The target is a DUF3795 domain-containing protein from Kosmotoga.

Target sequence: MAFRHESYCGLYCGSCPFLMASRRDELDVIAERLEKDKKELFCEGCKGEQVSVFCKKCGIKQCALDHQVEFCFECDEYPCEKLQNFKNDDHPHHSVILKNLDSLKELGLEKWLELQQKRWSCQKCGTPFSWYDEKCQECGSELYNAVKEDRDIM

Starting nanobody, numbered sequentially rather than by an antibody scheme: QVQLQESGGGLVQPGGSLRLSCAASGDSFYIFSMGWYRQAPGHQRELVAVKIGRRTTKYTESVKGRFTISRDNARKMVYLQMNSLKPEDTAVYYCNAEEKFIGPGGDEGKDYWGQGTQVTVSS

This is the structural model for those sequences.
Amino acid sequence: MAFRHESYCGLYCGSCPFLMASRRDELDVIAERLEKDKKELFCEGCKGEQVSVFCKKCGIKQCALDHQVEFCFECDEYPCEKLQNFKNDDHPHHSVILKNLDSLKELGLEKWLELQQKRWSCQKCGTPFSWYDEKCQECGSELYNAVKEDRDIM
Amino acid sequence: QVQLQESGGGLVQPGGSLRLSCAASGDSFYIFSMGWYRQAPGHQRELVAVKIGRRTTKYTESVKGRFTISRDNARKMVYLQMNSLKPEDTAVYYCNAEEKFIGPGGDEGKDYWGQGTQVTVSS
């Protein structure tokens, strides 16, 4: 049982609400709200052994597995059309995937993970937060979430 | 979780205009796709307009060019500007919020509905 926070596409799974809830054994509230079995929501990360129902059919993951790469930047077609479409879809937290992949390649996995953990922790109290949280659950501070980050990139 | 309250319905002559408003209360307004649906007597509820995230806006064909959906994230408001109204637009209009951004993408969460506001277009 090992949580993997890196993905193939540059997303940081450590800020995914399903992974965070899985790590903390806090899936009950989400499962009840979504009317789903906790087993369907449990997630150890995109590269983990158990993946939530929302990620089981990810086309980018399947593409990476088919090309036998650990990260999409290792592919000869990088940055391919599939990644560009993903970066530019309706989900604000996808907007950084190419920046993330480039920095991951430059810094290496261990250093990149350290920086991502810090990025997705409340600057005032250090509590981890997820992509779309507006206020820190512990101290109430405003968070620099994925919506704000996406707006600043444009 | 979100609670939705519609307003702005009423009686209007053909060719007239109405602006529907939907006030959202609750946390995490950003994770919702916001839309308007309508239901006429004896019919199923049908999509009128939806704004999905930052890029996608969809309208049912019969309202294109006449209706405009807009969203004010700061005020947690969604609007439907209805111009050139026709008798066939008569219906109860419902605001809808659908959780879309609760995970890595492609996720479908819970739908939330307002109580509805009546729009009547009579000659």
């Amino acid at each position: 049982m090992a949580f993997r926070h890196e993905s193939y596409c540059g997303l940081y799974c450590g800020s995914c609400p399903f992974l965070m809830a899985s790590r903390r054994d806090e899936l009950d509230v989400i499962a009840e709200r979504l009317e789903k079995d906790k087993k369907e929501l449990f997630c150890e990360g995109c590269k983990g052994e158990q993946v939530s129902v929302f990620c089981k059919k990810c086309g980018i993951k399947q593409c990476a597995l088919d090309h036998q790469v650990e990260f999409c930047f290792e592919c000869d077609e990088y940055p391919c059309e599939k990644l560009q479409n993903f970066k530019n879809d309706d989900h604000p937290h996808h907007s950084v995937i190419l920046k993330n992949l480039d920095s991951l390649k430059e810094l290496g996995l261990e250093k990149w993970l350290e920086l991502q953990q810090k990025r997705w922790s409340c600057q005032k109290c250090g509590t981890p937060f997820s992509w779309y949280d507006e206020k820190c659950q512990e101290c109430g501070s405003e968070l620099y979430n994925a919506v704000k980050e996406d707006r600043d990139i444009m | 979780q979100v609670q939705l309250q519609e307003s702005g319905g009423g009686l209007v002559q053909p060719g007239g205009s109405l602006r529907l408003s939907c006030a959202a209360s609750g946390d995490s307004f950003y994770i919702f796709s916001m839309g308007w649906y309508r239901q006429a007597p004896g019919h199923q509820r049908e999509l009128v307009a939806v704004k999905i995230g930052r890029r996608t806006t969809k309208y049912t064909e019969s309202v294109k060019g006449r209706f405009t959906i807009s969203r004010d994230n700061a005020r947690k408001m969604v609007y439907l500007q209805m111009n050139s109204l026709k008798p066939e637009d008569t219906a109860v209009y419902y605001c809808n919020a659908e959780e879309k951004f609760i995970g890595p993408g492609g996720d479908e969460g819970k739908d939330y509905w307002g109580q509805g506001t009546q729009v009547t277009v009579s000659s």

All structures, gains, losses and ties described here are computed estimates, not measurements.

The first round combines Thr56Val in the binder's CDR2 with Gly103Ala and Lys110Leu in CDR3, and predicted affinity is lower. In the parent sequence, the best design so far, Thr56 hydrogen-bonds to target Asp90, the Gly103 backbone bonds to target His93, and Lys110 grazes target Arg33. The variant cannot be placed reliably, and no single change can be blamed.

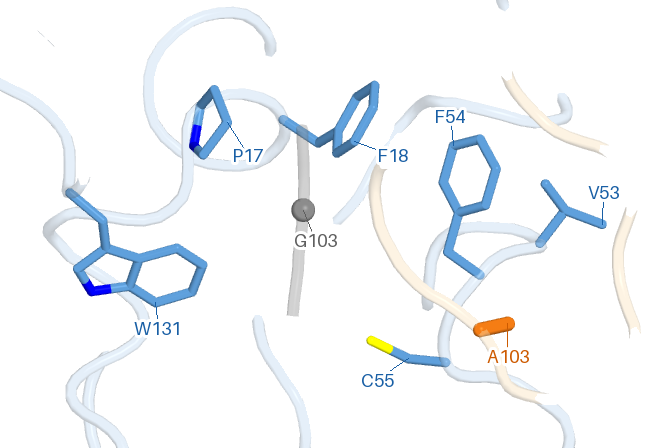
Gly103Ala is overlaid near target Pro17, Phe18 and Phe54, with the old residue gray, the new one orange and target residues blue. These views use one predicted model apiece and draw its polar contacts as dashes; the text goes by what most predictions agree on, which may be fewer bonds.

Phe101Gln, in CDR3, comes out behind in the prediction. The phenylalanine rests against target Asp90, His91 and Tyr132, whereas the glutamine variant has no dependable binding mode. A flexible polar amide is probably a poor substitute for the broad aromatic face.

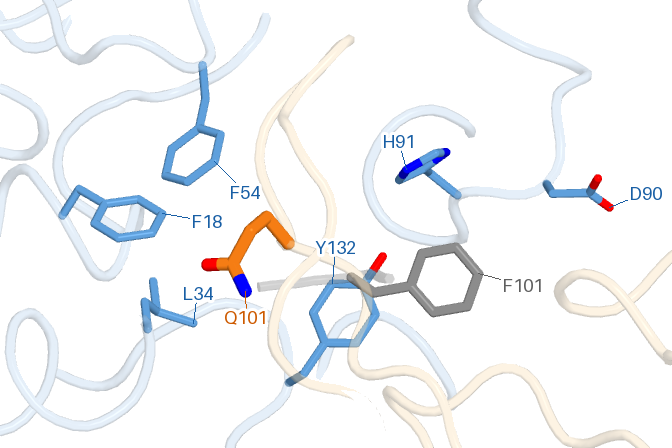
Phe101Gln is overlaid near target Asp90, His91 and Tyr132.

With Phe29Pro in CDR1, predicted affinity is higher, and the variant becomes the parent sequence. Phe29 only brushes target Glu134, and the proline only brushes target Arg33 and Tyr132, but the nanobody shifts. Binder Asp27 gains a backbone hydrogen bond to target Arg33, and binder Tyr30 trades target Glu134 for Pro92 and Tyr132. Binder Ile31 and Phe101 leave target Tyr132 and Asp90, respectively. The benefit seems to come from this repositioning.

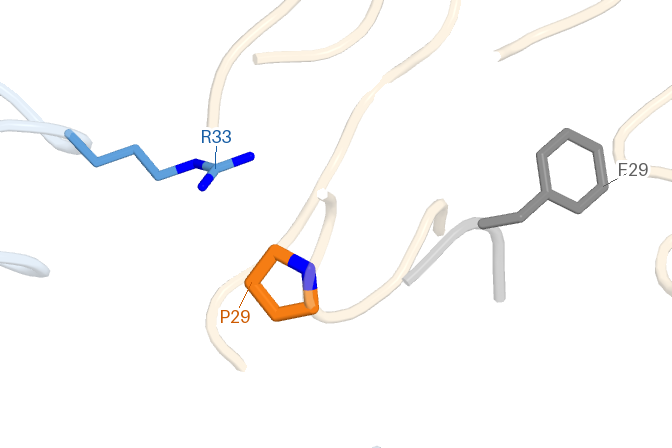
Phe29Pro is overlaid beside target Arg33.

Pro29Lys leaves predicted affinity about the same, so proline stays. The lysine replaces glancing contacts with a salt bridge to target Asp133, to no net advantage. The tie suggests that removing phenylalanine may matter more than adding proline's rigidity.

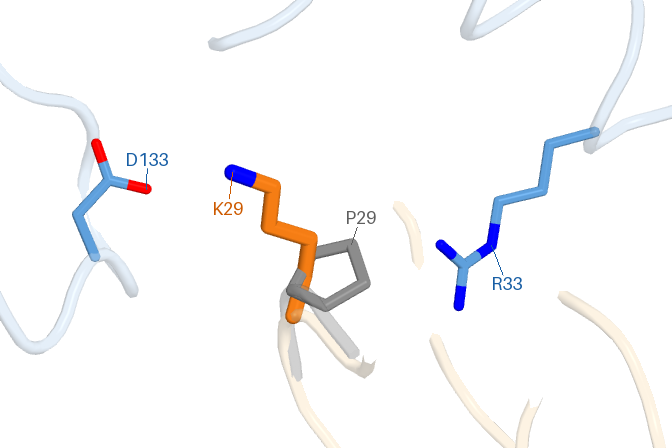
Pro29Lys is shown with target Arg33 and Asp133.

In CDR2, Arg55Lys comes out level in the prediction and is not adopted. Lysine loses the packing against target Asn88 but still hydrogen-bonds to that residue's backbone, and its own backbone still bonds to target Asp90. Either long, basic side chain appears adequate.

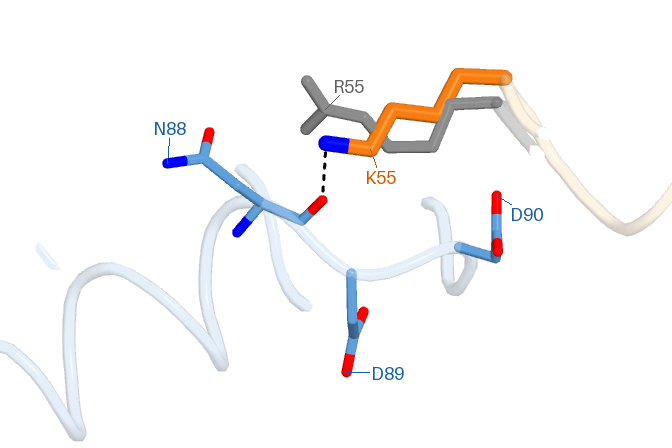
Arg55Lys is shown with target Asn88, Asp89 and Asp90.

Predicted affinity is lower with Asp27Ile in CDR1. The backbone hydrogen bond to target Arg33 disappears, and isoleucine finds no lasting partner. Binder Tyr30 exchanges target Pro92 for Pro17, while binder Phe101 exchanges target Ile30 and Arg33 for Phe54. A branched hydrophobic residue may alter how the loop sits, which would explain the loss of a backbone bond.

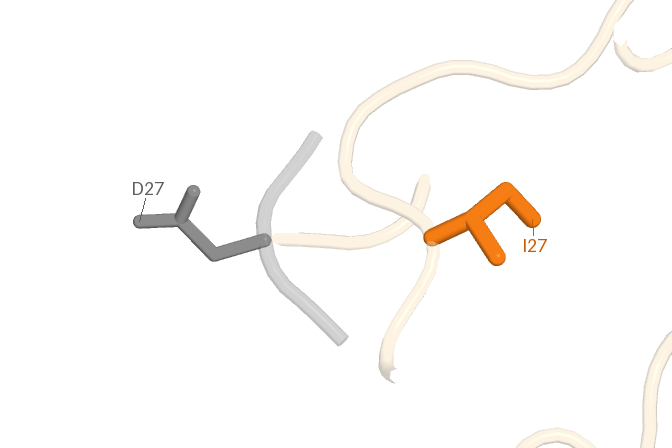
Asp27Ile is overlaid with no target residue near enough to draw.

Thr56Asp in CDR2 falls behind the parent sequence in the prediction. Threonine hydrogen-bonds to target Asp90 through both backbone and side chain, whereas the variant has no reliable placement. Replacing a hydroxyl donor with a carboxylate probably sets like charges against each other.

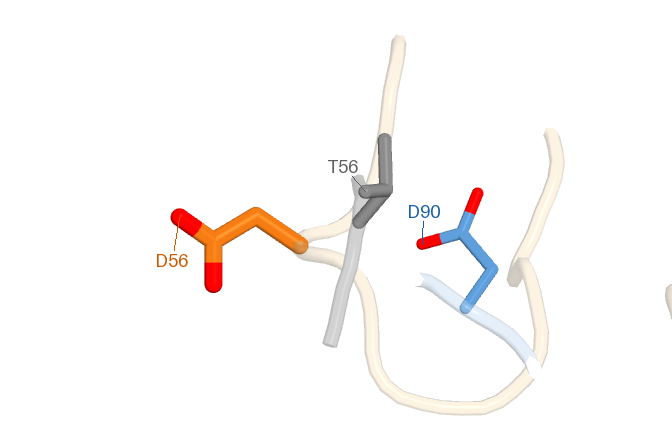
Thr56Asp is shown beside target Asp90.

The CDR1 change Tyr30Trp lowers predicted affinity. Tryptophan keeps tyrosine's packing against target Pro92 and Tyr132 and adds Val147. However, binder Arg54 and Thr56 lose backbone hydrogen bonds to target Asp90, and binder Phe101 loses target Ile30. The larger ring seems to gain local contact by displacing other parts of the interface.

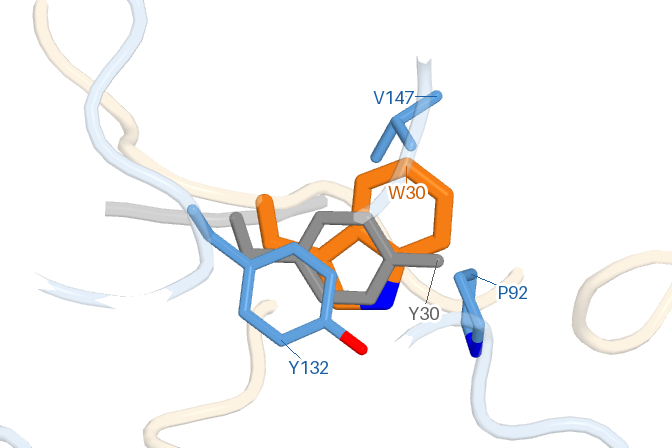
Tyr30Trp is shown among target Pro92, Tyr132 and Val147.

For Pro104His in CDR3, predicted affinity is essentially unchanged, and the parent sequence stands. Proline lies against target Leu11, Cys16, Cys55 and Trp131, while histidine lies against target Phe86 instead. The exchange of surfaces appears roughly even.

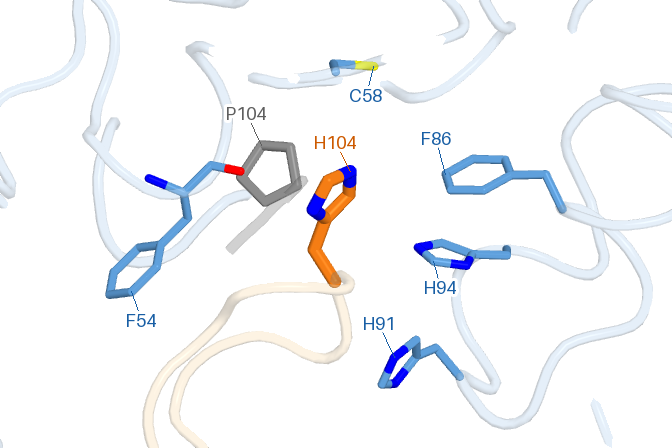
Pro104His is overlaid near target Phe86, His91 and His94.

Lys110Gly, also in CDR3, comes out behind in the prediction. Lysine forms a salt bridge with target Glu35, and glycine makes no stable contact. The bridge between binder Glu108 and target Lys36 is lost too, suggesting that Lys110 helps hold this stretch of loop against the target's charges.

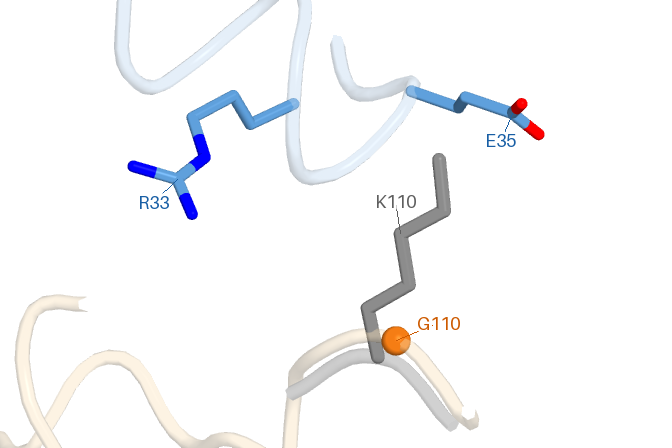
Lys110Gly is shown with target Arg33 and Glu35.

Ile102Gly in CDR3 comes out ahead in the prediction and is carried forward. Isoleucine presses against target His91, His93 and Tyr132, whereas glycine only skims target Pro17, His93, Trp131 and Tyr132. Meanwhile, the backbone of binder Pro104 gains a hydrogen bond to target His94. Glycine's small size and flexibility may let the loop settle in a way that outweighs the lost packing.

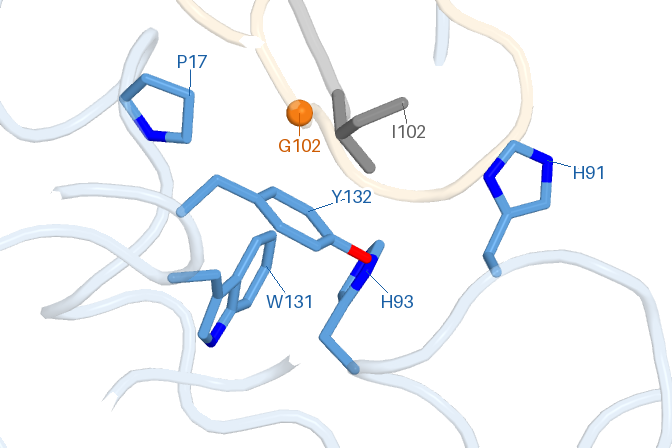
Ile102Gly is shown with target His91, His93 and Tyr132.

The next round combines Pro104His, Gly106Lys and Glu108Asp in CDR3; predicted affinity is higher, and all three enter the parent sequence. His104 gives up proline's contact with target Cys55, packs against target Phe86 and His94, and bonds to His94 through its side chain instead of its backbone. Lys106 grazes target Phe54, where glycine had no lasting contact. Asp108 loses the salt bridge to target Lys36 but keeps Phe54 and adds Phe18.

Elsewhere, binder Lys110 gains packing against target Arg33, and binder Gly103 loses its backbone bond to target His93. Pro104His alone was neutral in an earlier parent sequence, and the gain cannot be assigned to any one change.

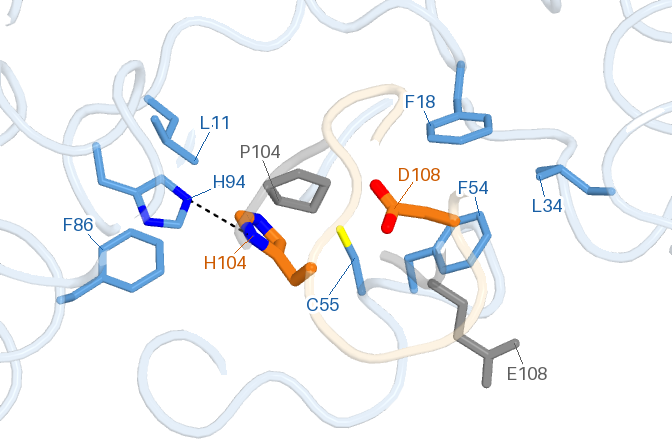
Pro104His and Glu108Asp are overlaid near target Phe18, Phe54, Phe86 and His94.

With Lys100Pro in CDR3, predicted affinity is far lower. Lysine has only light contact with target His91 and Tyr132, and proline has none that persists. The losses spread further: binder Asp27 and Lys110 lose their contacts with target Arg33, and binder Phe101 leaves target Ile30. Proline's constrained backbone and missing amide hydrogen probably distort the loop.

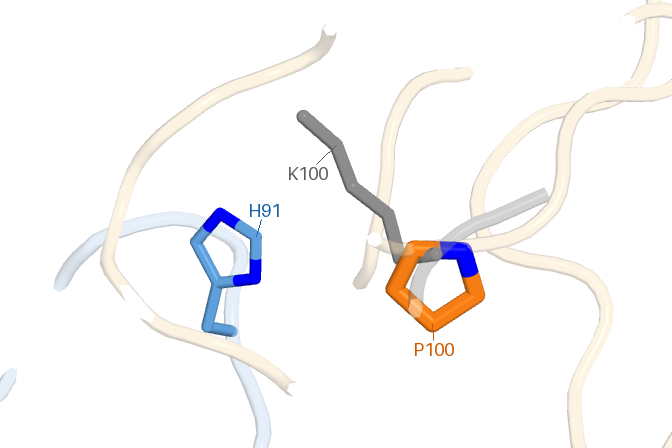
Lys100Pro is shown beside target His91.

Gly53Lys in CDR2 trails the parent sequence in the prediction. Glycine sits lightly against target Asp90, while lysine finds no steady partner. Binder Arg54 gains packing against target Pro92, but binder Arg55 loses its hold on target Asn88 and Asp90. This turn may need glycine's compactness or backbone freedom.

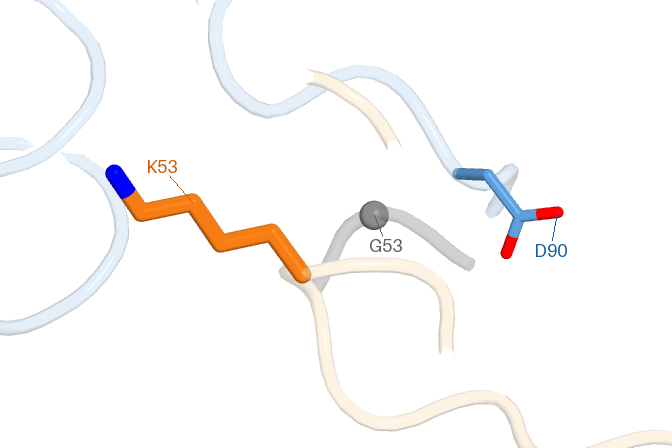
Gly53Lys is shown beside target Asp90.

Asp107Glu in CDR3 produces a predicted tie and is not kept. Aspartate just brushes target Leu34, Lys36 and Phe54, and the longer glutamate forms a salt bridge with Lys36. The cost of desolvating and ordering the side chains may cancel that attraction.

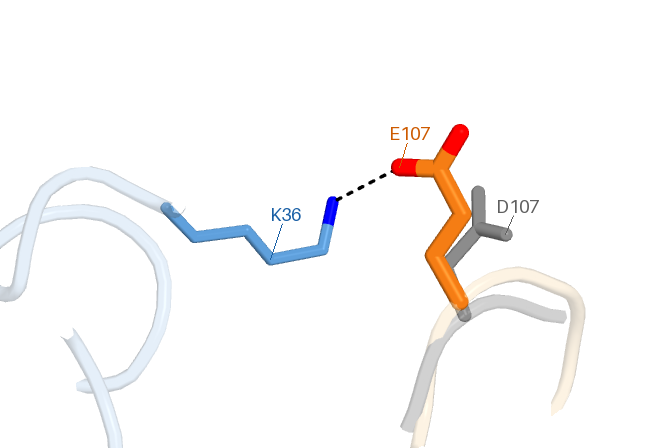
Asp107Glu is shown beside target Lys36.

Predicted affinity is lower for Tyr30Asn in CDR1. Tyrosine spans target Pro92, Tyr132 and Val147, but asparagine reaches only Tyr132. Together with the tryptophan result, this suggests a site suited to a ring of about tyrosine's size.

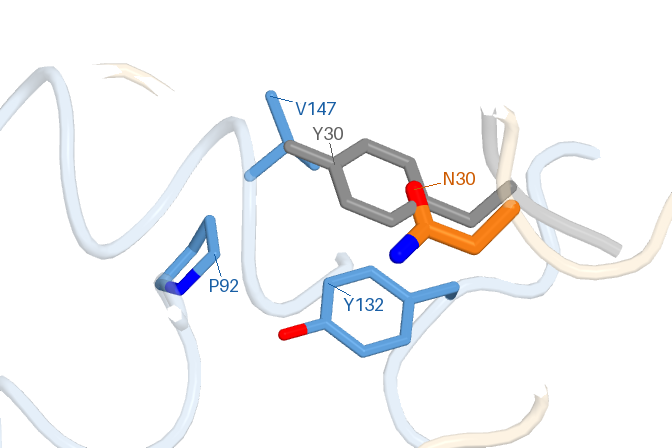
Tyr30Asn is shown among target Pro92, Tyr132 and Val147.

A round combining Pro29Phe in CDR1 with Gly102Leu and His104Gly in CDR3 comes out far behind in the prediction. In the parent sequence, Pro29 is peripheral, the Gly102 backbone bonds to target His93, and His104 engages target Phe86 and His94. The variant has no trustworthy placement. Restoring bulk at positions 29 and 102 runs against earlier gains, but those effects cannot be separated from the loss of histidine.

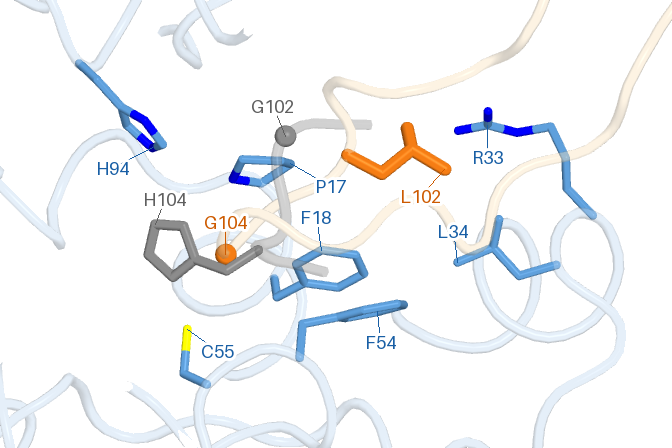
Gly102Leu and His104Gly are shown with target Pro17, Phe18, Phe54 and His94.

Ser28Thr in CDR1 is neutral in the prediction, and serine is retained. Both small hydroxyl residues only graze target Arg33. Binder Arg54 gains packing against target Asp89, without evident benefit.

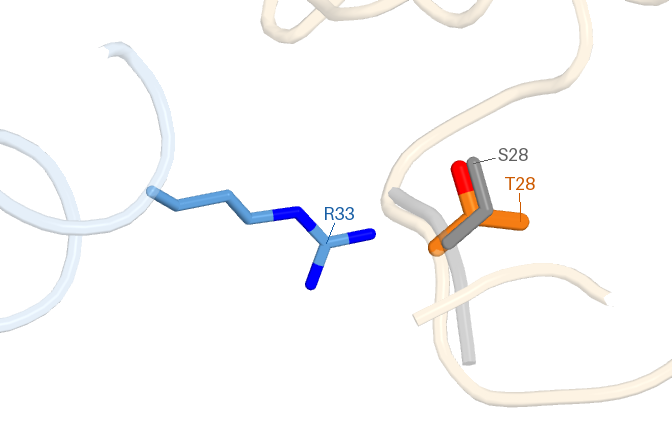
Ser28Thr is shown beside target Arg33.

The best design overall carries Phe29Pro, Ile102Gly, Pro104His, Gly106Lys and Glu108Asp. It comes out far ahead of the starting nanobody in the prediction, with an interface modelled at moderate confidence.

Best design: QVQLQESGGGLVQPGGSLRLSCAASGDSPYIFSMGWYRQAPGHQRELVAVKIGRRTTKYTESVKGRFTISRDNARKMVYLQMNSLKPEDTAVYYCNAEEKFGGHGKDDGKDYWGQGTQVTVSS

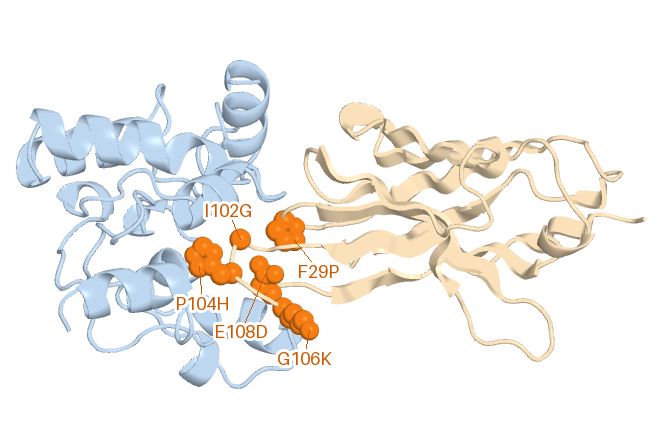
The whole complex shows the target in pale blue and the binder in pale orange, with side chains that differ from the start as orange spheres.

Against this target, the predictions favor hydrogen-bond donors and positive charge in CDR2. Binder Arg54 pairs with target Asp150 and bonds to the backbone of target Lys87 and Asp89. Arginine or lysine at binder position 55 engages target Asn88, and binder Thr56 offers a hydroxyl to target Asp90. Aromatic packing comes from binder Tyr30 on target Pro92, Tyr132 and Val147, and from binder Phe101 on target Phe18, Ile30, Arg33 and Leu34. Target Arg33 also takes a backbone bond from binder Asp27 and a salt bridge from binder Glu99, while binder Lys110 pairs with target Glu35.

In the binder's loops, the predictions also favor proline or lysine over phenylalanine at 29, glycine at 102, and His104, Lys106 and Asp108 as a group. They disfavor isoleucine at 27, a larger or much smaller residue at 30, lysine at 53, negative charge at 56, proline at 100, and loss of the ring at 101 or the lysine at 110. Extra salt bridges from positions 29 and 107 bring no predicted gain, so preserving the fit of the loops appears more useful than adding peripheral contacts.